Biochemist: This site on Falsibacillus signal peptidase I mixes greasy side chains, charges and exposed backbone. How does a 67-residue minibinder cover the grease without stranding the polar groups?

Target: MLVDQSTVLLLKDVIQKEGKIRLPASGSSMYPFIQQGDMCQFVYVQQHEWKKGDILLFFSESLRLVAHRYYGKHHDKLLFKGDSNLGFDPPIKPEQVIGKLSVIEKKGKHIEINVAAAQLWKNIILYFPMISSMLRFFINHRNI

Starting binder: MSELTFEELVELADKTDDDEEFERVIAVMKEKADAVTDPEERAYREYVIRYHQLRRALRKGKWGFEV

This is the structural model for those sequences.
Amino acid sequence: MLVDQSTVLLLKDVIQKEGKIRLPASGSSMYPFIQQGDMCQFVYVQQHEWKKGDILLFFSESLRLVAHRYYGKHHDKLLFKGDSNLGFDPPIKPEQVIGKLSVIEKKGKHIEINVAAAQLWKNIILYFPMISSMLRFFINHRNI
Amino acid sequence: MSELTFEELVELADKTDDDEEFERVIAVMKEKADAVTDPEERAYREYVIRYHQLRRALRKGKWGFEV
Repeated sequence: MLVDQSTVLLLKDVIQKEGKIRLPASGSSMYPFIQQGDMCQFVYVQQHEWKKGDILLFFSESLRLVAHRYYGKHHDKLLFKGDSNLGFDPPIKPEQVIGKLSVIEKKGKHIEINVAAAQLWKNIILYFPMISSMLRFFINHRNI
Repeated sequence: MSELTFEELVELADKTDDDEEFERVIAVMKEKADAVTDPEERAYREYVIRYHQLRRALRKGKWGFEV
């Protein structure tokens, strides 16, 4: 969905005032952690609370809502990558970030991002980049 | 509905589940905002209308995100 810049500012205000929002996921770039149709809760957090490995919701330069894993700041730009993507997204500015993933709802089960399994997956993905290639290969050949 | 204050209309919009009723409430809110002569108050009311439209779209699942 394409939005304009005034809508981006309004959405930031909504999540800040509501504290959290729930949105359905589409796509495969965060497979298997976030899958098509998972309902995800994003909370408002200030920039100084963002940590490497967090999954952050941001507006892309084409003004689409995207959630990918945060890999840290390089100069004045933020680095993001989907868990099953081979490379980083175009650099993101801090003002493009809307919220942070806190809960994934899968068929009625709520998975808090801080549980041991989610934290283990985070560390695996961060420190073994070849796994992203294996996931992309699996996704590309699963639908054949 | 036209006899309600802007603030009462905001509360009605917030609790209305039916989409057609929501749009009717929004239309009245827009009329009341257009009738305001103070530019700051009109801008405030226009902002509130857009806020509630966006929040409803989010709650109704009209927006998703990509991974």

Structural biologist: It starts with its third helix against a target helix and its tail loop along the target's strands. Every structure and outcome here is a computed prediction, not a measurement.

Biochemist: Binder Tyr51 rests on target Leu10, Asp13, Val14 and Lys17, and binder Leu58 on Leu11. Is binding lower or higher after Y51N+L58I?

Structural biologist: Predicted lower. The mutant has no reliable pose, so contacts cannot say which replacement is responsible.

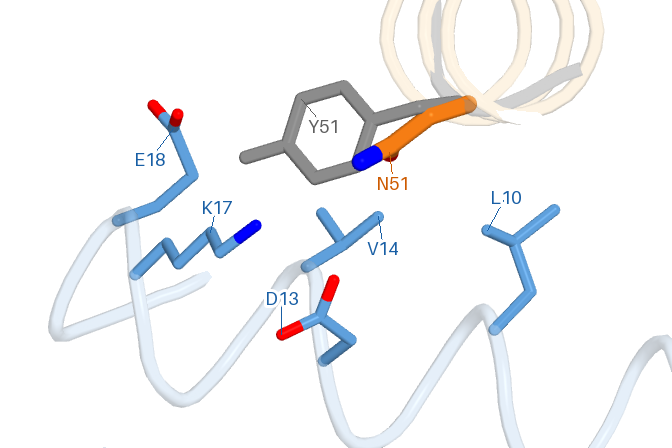
Y51N, overlaid on the earlier pose near Leu10, Val14 and Lys17, with the old side chain gray, the new orange and target residues blue. These views use one predicted model apiece and draw its polar contacts as dashes; the discussion ignores those that don't recur across predictions.

Biochemist: Binder Glu40 has no steady contact, while Arg55 salt-bridges target Glu18. Does E40A+R55K help or harm?

Structural biologist: It helps predicted binding and becomes the parent sequence. Lys55 keeps the bridge and Ala40 stays uninvolved, leaving the gain unexplained.

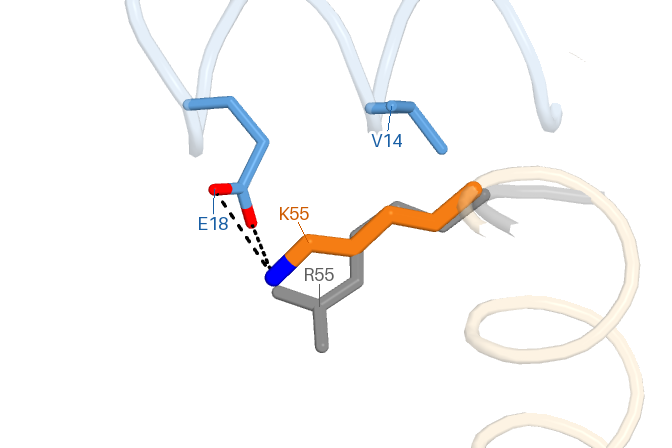
R55K beside target Val14 and Glu18.

Biochemist: Binder Tyr47 lies on target Leu10 and hydrogen-bonds to Asp13; Arg50 grazes Leu10. Is Y47W+R50Y an improvement?

Structural biologist: No, a large predicted step backward, with no dependable pose. The larger rings may crowd the target helix.

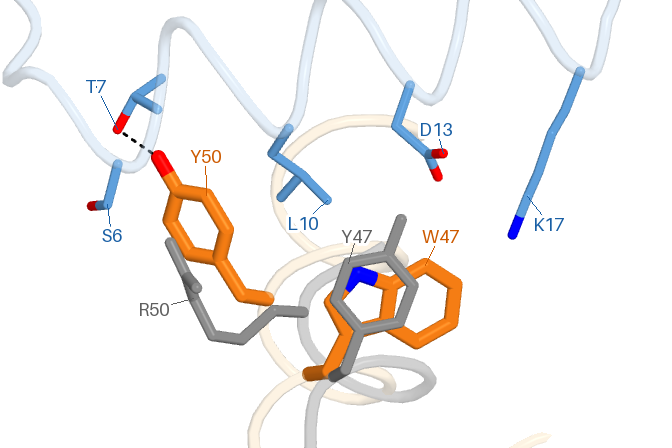
Y47W+R50Y near target Ser6, Leu10 and Asp13.

Biochemist: In the binder's tail, Phe65 nestles among target residues including Leu23, Phe42 and Leu57, and pairs its backbone with Pro24 and Ser26. Does F65L favour binding?

Structural biologist: It disfavours modelled binding. Leucine keeps the backbone pairing, loses packing on target Pro24 and Leu57, and reaches Val66. Those shifts offer no clear explanation.

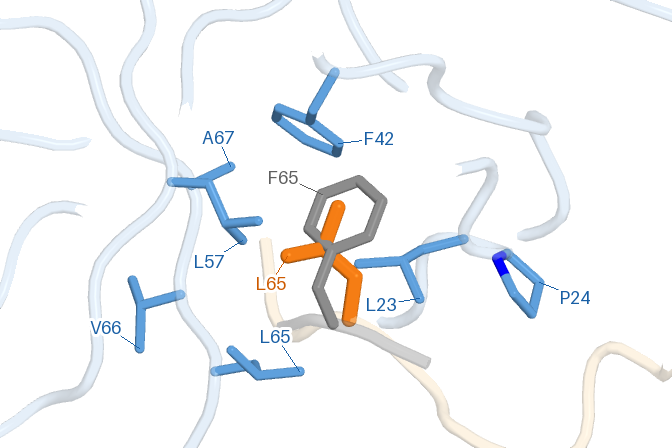
F65L among target Leu23, Phe42 and Leu57.

Biochemist: Binder Arg50 skims target Leu10, and Tyr51 now also hydrogen-bonds to Glu18. Does R50V+Y51F hurt?

Structural biologist: Yes, predicted binding suffers badly. Val50 meets Leu10 and Phe51 preserves the ring's packing, but the Glu18 bond goes. The missing hydroxyl may matter, though valine could share the blame.

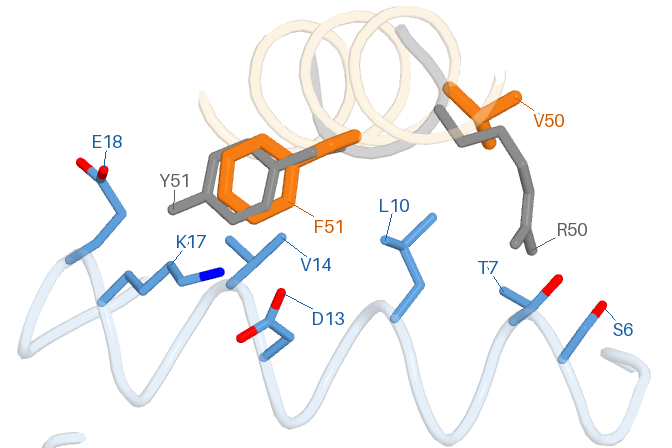
R50V+Y51F facing target Leu10, Val14 and Glu18.

Biochemist: In the parent sequence, Trp63 touches only target Thr7. What does W63F do?

Structural biologist: It strengthens predicted binding and is carried forward. Phe63 reaches target Met1, Val3, Thr7 and Leu65, while binder Leu58 gains Leu23. The smaller ring may seat more readily in this mostly nonpolar patch, although tryptophan made the same contacts in the starting design.

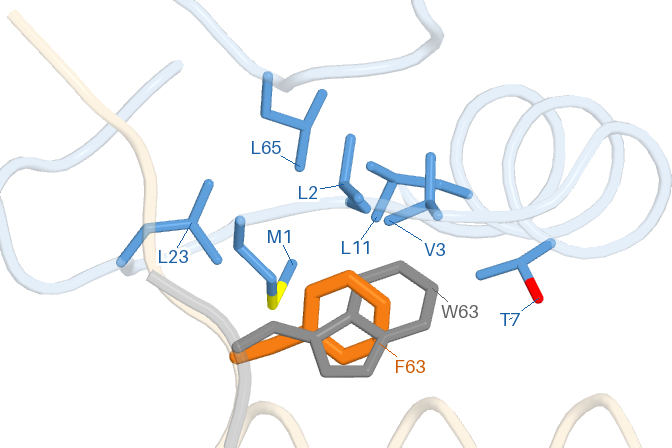
W63F near target Met1, Val3, Thr7 and Leu65.

Biochemist: Binder Tyr51 spans target Leu10, Val14, Lys17 and Glu18; Phe65 fills the pocket by Leu23 and Phe42. Where does Y51I+F65W leave binding?

Structural biologist: Far lower, by prediction, with no trustworthy pose. Losing tyrosine or enlarging the pocket residue could each contribute.

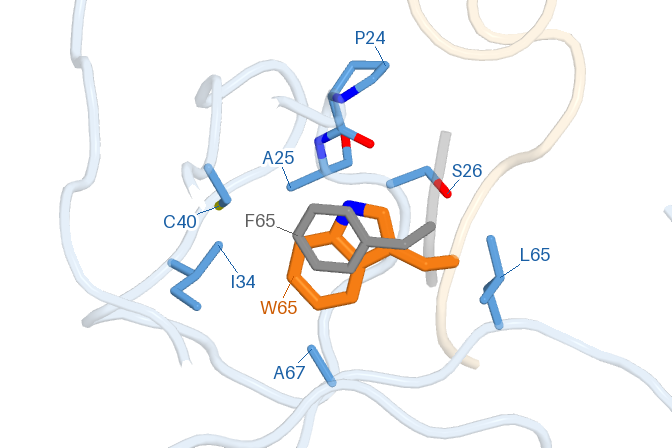
F65W near target Pro24, Cys40 and Ala67.

Biochemist: Binder Phe63 covers the patch around target Val3, and Phe65 that pocket. Is F63H+F65N helpful or harmful?

Structural biologist: Very harmful in the prediction. His63 retains only target Met1, and Asn65 packs less widely despite keeping its backbone pairing. Polar groups probably shed water here without compensation.

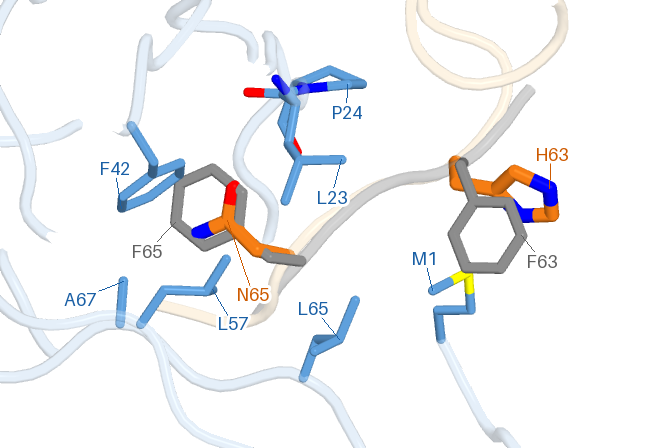
F63H+F65N near target Met1, Leu23 and Phe42.

Biochemist: Binder Tyr51 lies along the target helix, and Leu58 touches target Leu11 and Leu23. Does Y51G+L58R improve on the parent sequence?

Structural biologist: No, it is a major predicted setback. Gly51 only brushes target Leu10, Arg58 moves to Ile21, and binder Lys55 loses its salt bridge. Glycine removes the ring and may also loosen the helix.

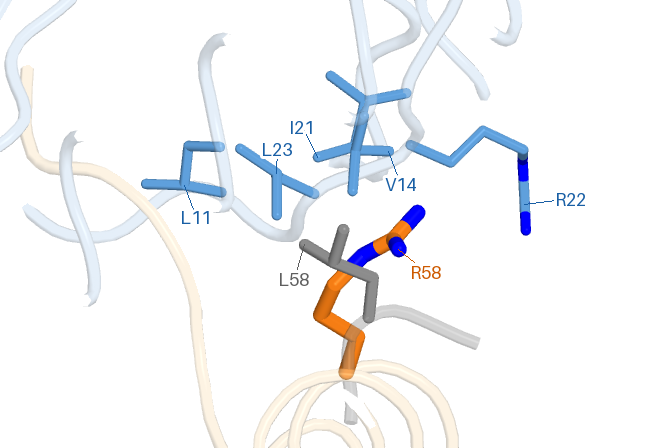
L58R near target Leu11, Ile21 and Leu23.

Biochemist: Binder Phe65 reaches target Leu57 within its pocket. Does F65W alone favour binding?

Structural biologist: It strongly disfavours computed binding. Tryptophan loses Leu57 and the backbone-to-backbone pairing with Pro24 and Ser26, although other hydrogen bonds to both form or persist. Binder Glu66 also loses its backbone bond to target Ala67. The bulk seems to displace the tail.

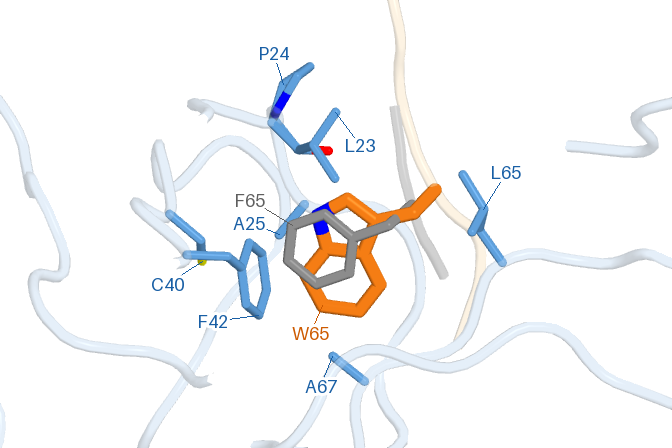
F65W among target Leu23, Pro24, Phe42 and Ala67.

Biochemist: Binder Arg50 hardly meets target Leu10, while Glu66 salt-bridges Arg64 and bonds to Met1's backbone. Does R50T+E66R hurt?

Structural biologist: Yes, it hurts predicted binding. Thr50 packs on Leu10, but Arg66 loses both those interactions and puts positive charge beside target Arg64. Repulsion is plausible, though not isolated.

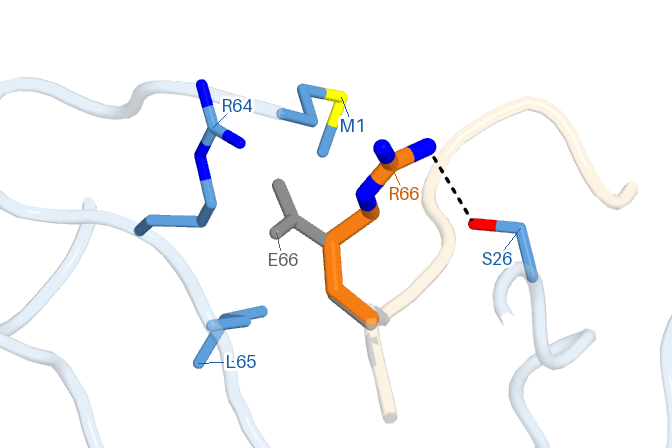
E66R near target Met1 and Arg64.

Biochemist: With binder Arg50 at target Leu10's edge and Phe65 paired to Pro24 and Ser26, what does R50A+F65P do?

Structural biologist: It weakens modelled binding. Ala50 stays marginal. Pro65 occupies the pocket but, lacking an amide hydrogen, cannot bond to Pro24, which may account for the decline.

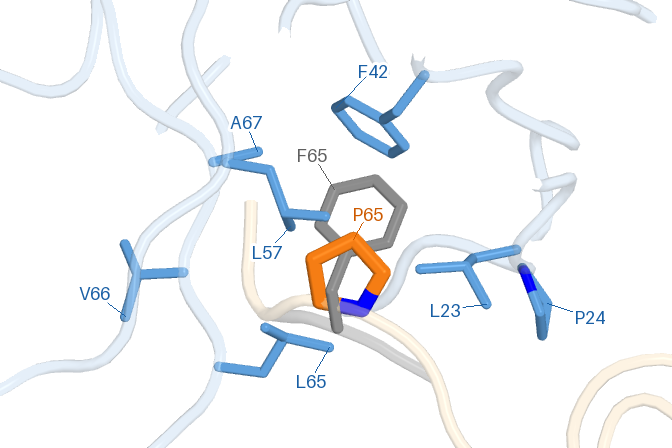
F65P near target Leu23, Pro24 and Phe42.

Biochemist: Binder Leu58 sits against target Leu11 and Leu23. Is binding higher or lower with L58Q?

Structural biologist: Lower, as predicted. Glutamine leaves both leucines for target Ile21 and a hydrogen bond to Arg22's backbone. That bond apparently cannot repay the lost nonpolar packing.

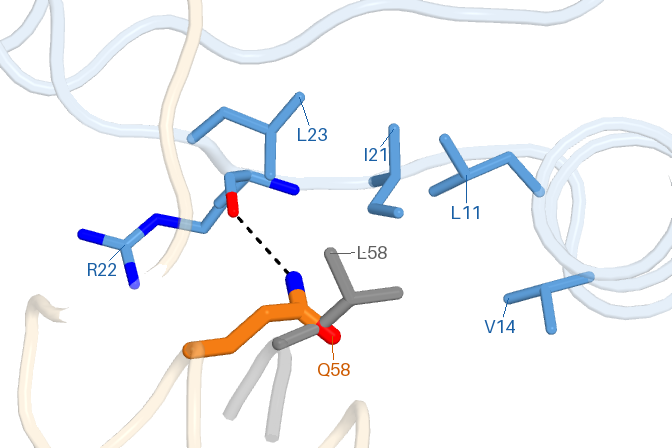
L58Q near target Leu11, Ile21 and Arg22.

Biochemist: Binder Phe65 packs widely, including on target Leu23, Phe42, Leu57 and Ala67. Does F65A help or harm?

Structural biologist: It helps in the prediction and becomes the parent sequence. Alanine touches just Leu23 and Phe42 but keeps the backbone pairing. Binder Leu54, Glu66 and Val67 gain target Val14, Val66 and Ala25, respectively, while some other contacts lapse. A methyl group may let the tail settle without burying anything polar; pairing alone cannot explain it, since leucine keeps that too.

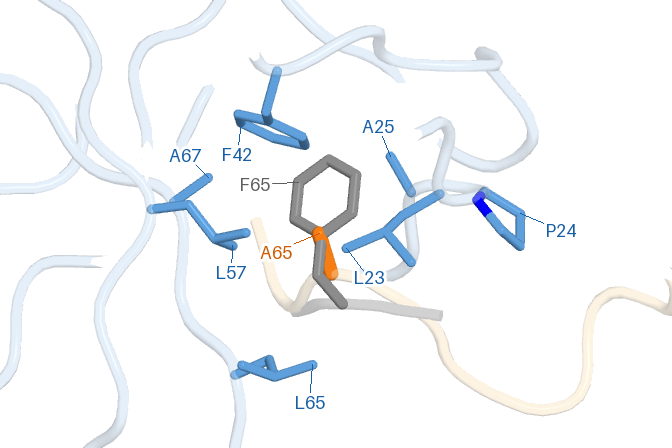
F65A near target Leu23, Pro24 and Phe42.

Biochemist: Binder Tyr47 packs on target Leu10 and hydrogen-bonds to Asp13 and Lys17. Is Y47R an improvement?

Structural biologist: No, a predicted step backward. Arginine keeps Leu10 and salt-bridges Asp13 but loses Lys17. A hydroxyl can both donate and accept hydrogen bonds, which probably suits these opposite charges better.

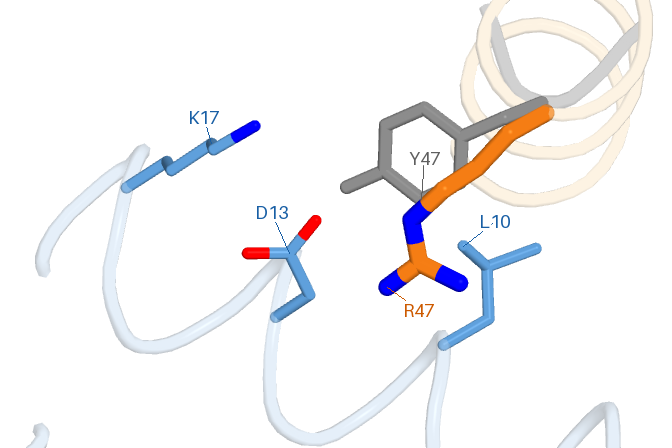
Y47R beside target Leu10, Asp13 and Lys17.

Biochemist: Binder Leu58 now touches only target Leu11. Does L58N favour binding?

Structural biologist: It heavily disfavours predicted binding. Like glutamine, asparagine abandons Leu11 for Ile21 and Arg22's backbone, and binder Leu54 loses target Val14. Again, a polar amide seems a poor substitute for leucine.

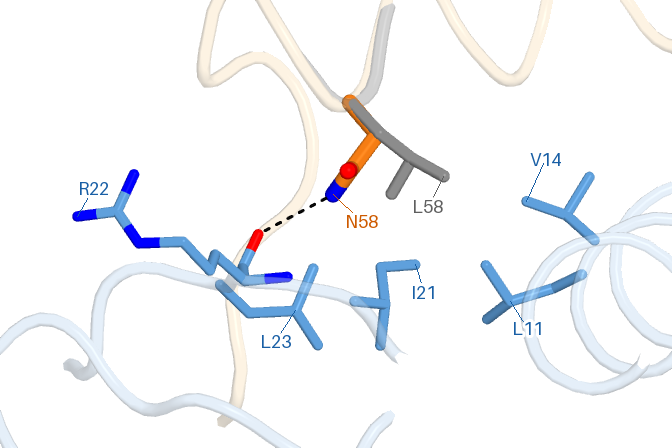
L58N near target Leu11, Ile21 and Arg22.

Biochemist: Which design comes out best?

Structural biologist: The one carrying E40A+R55K+W63F+F65A, predicted to bind far better than the start, with a confidently modelled interface.

Final binder: MSELTFEELVELADKTDDDEEFERVIAVMKEKADAVTDPAERAYREYVIRYHQLKRALRKGKFGAEV

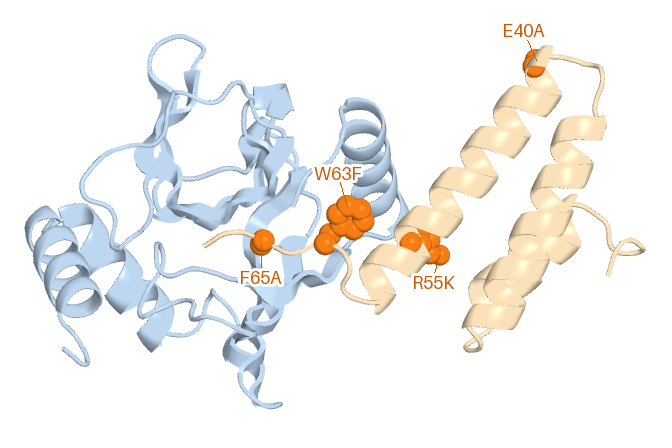
The final complex, with the target pale blue, the binder pale orange and changed side chains as orange spheres.

Biochemist: What does this target want from a binder?

Structural biologist: On the binder's helix, the predictions favour Tyr47 and Tyr51, whose rings cover target Leu10 while their hydroxyls reach charged neighbours, although position 51 is never changed alone. Leu54 and Leu58 supply nonpolar cover for target Leu11, and Lys55 pairs with Glu18.

In the tail, they favour phenylalanine at 63, alanine at 65 and glutamate at 66 opposite target Arg64, with the backbone from 65 through Val67 hydrogen-bonded to the target. They discourage polar amides at 58, arginine at 47 and tryptophan or leucine at 65. On evidence from paired replacements only, they also discourage polar residues at 63 and 65, proline at 65 and positive charge at 66.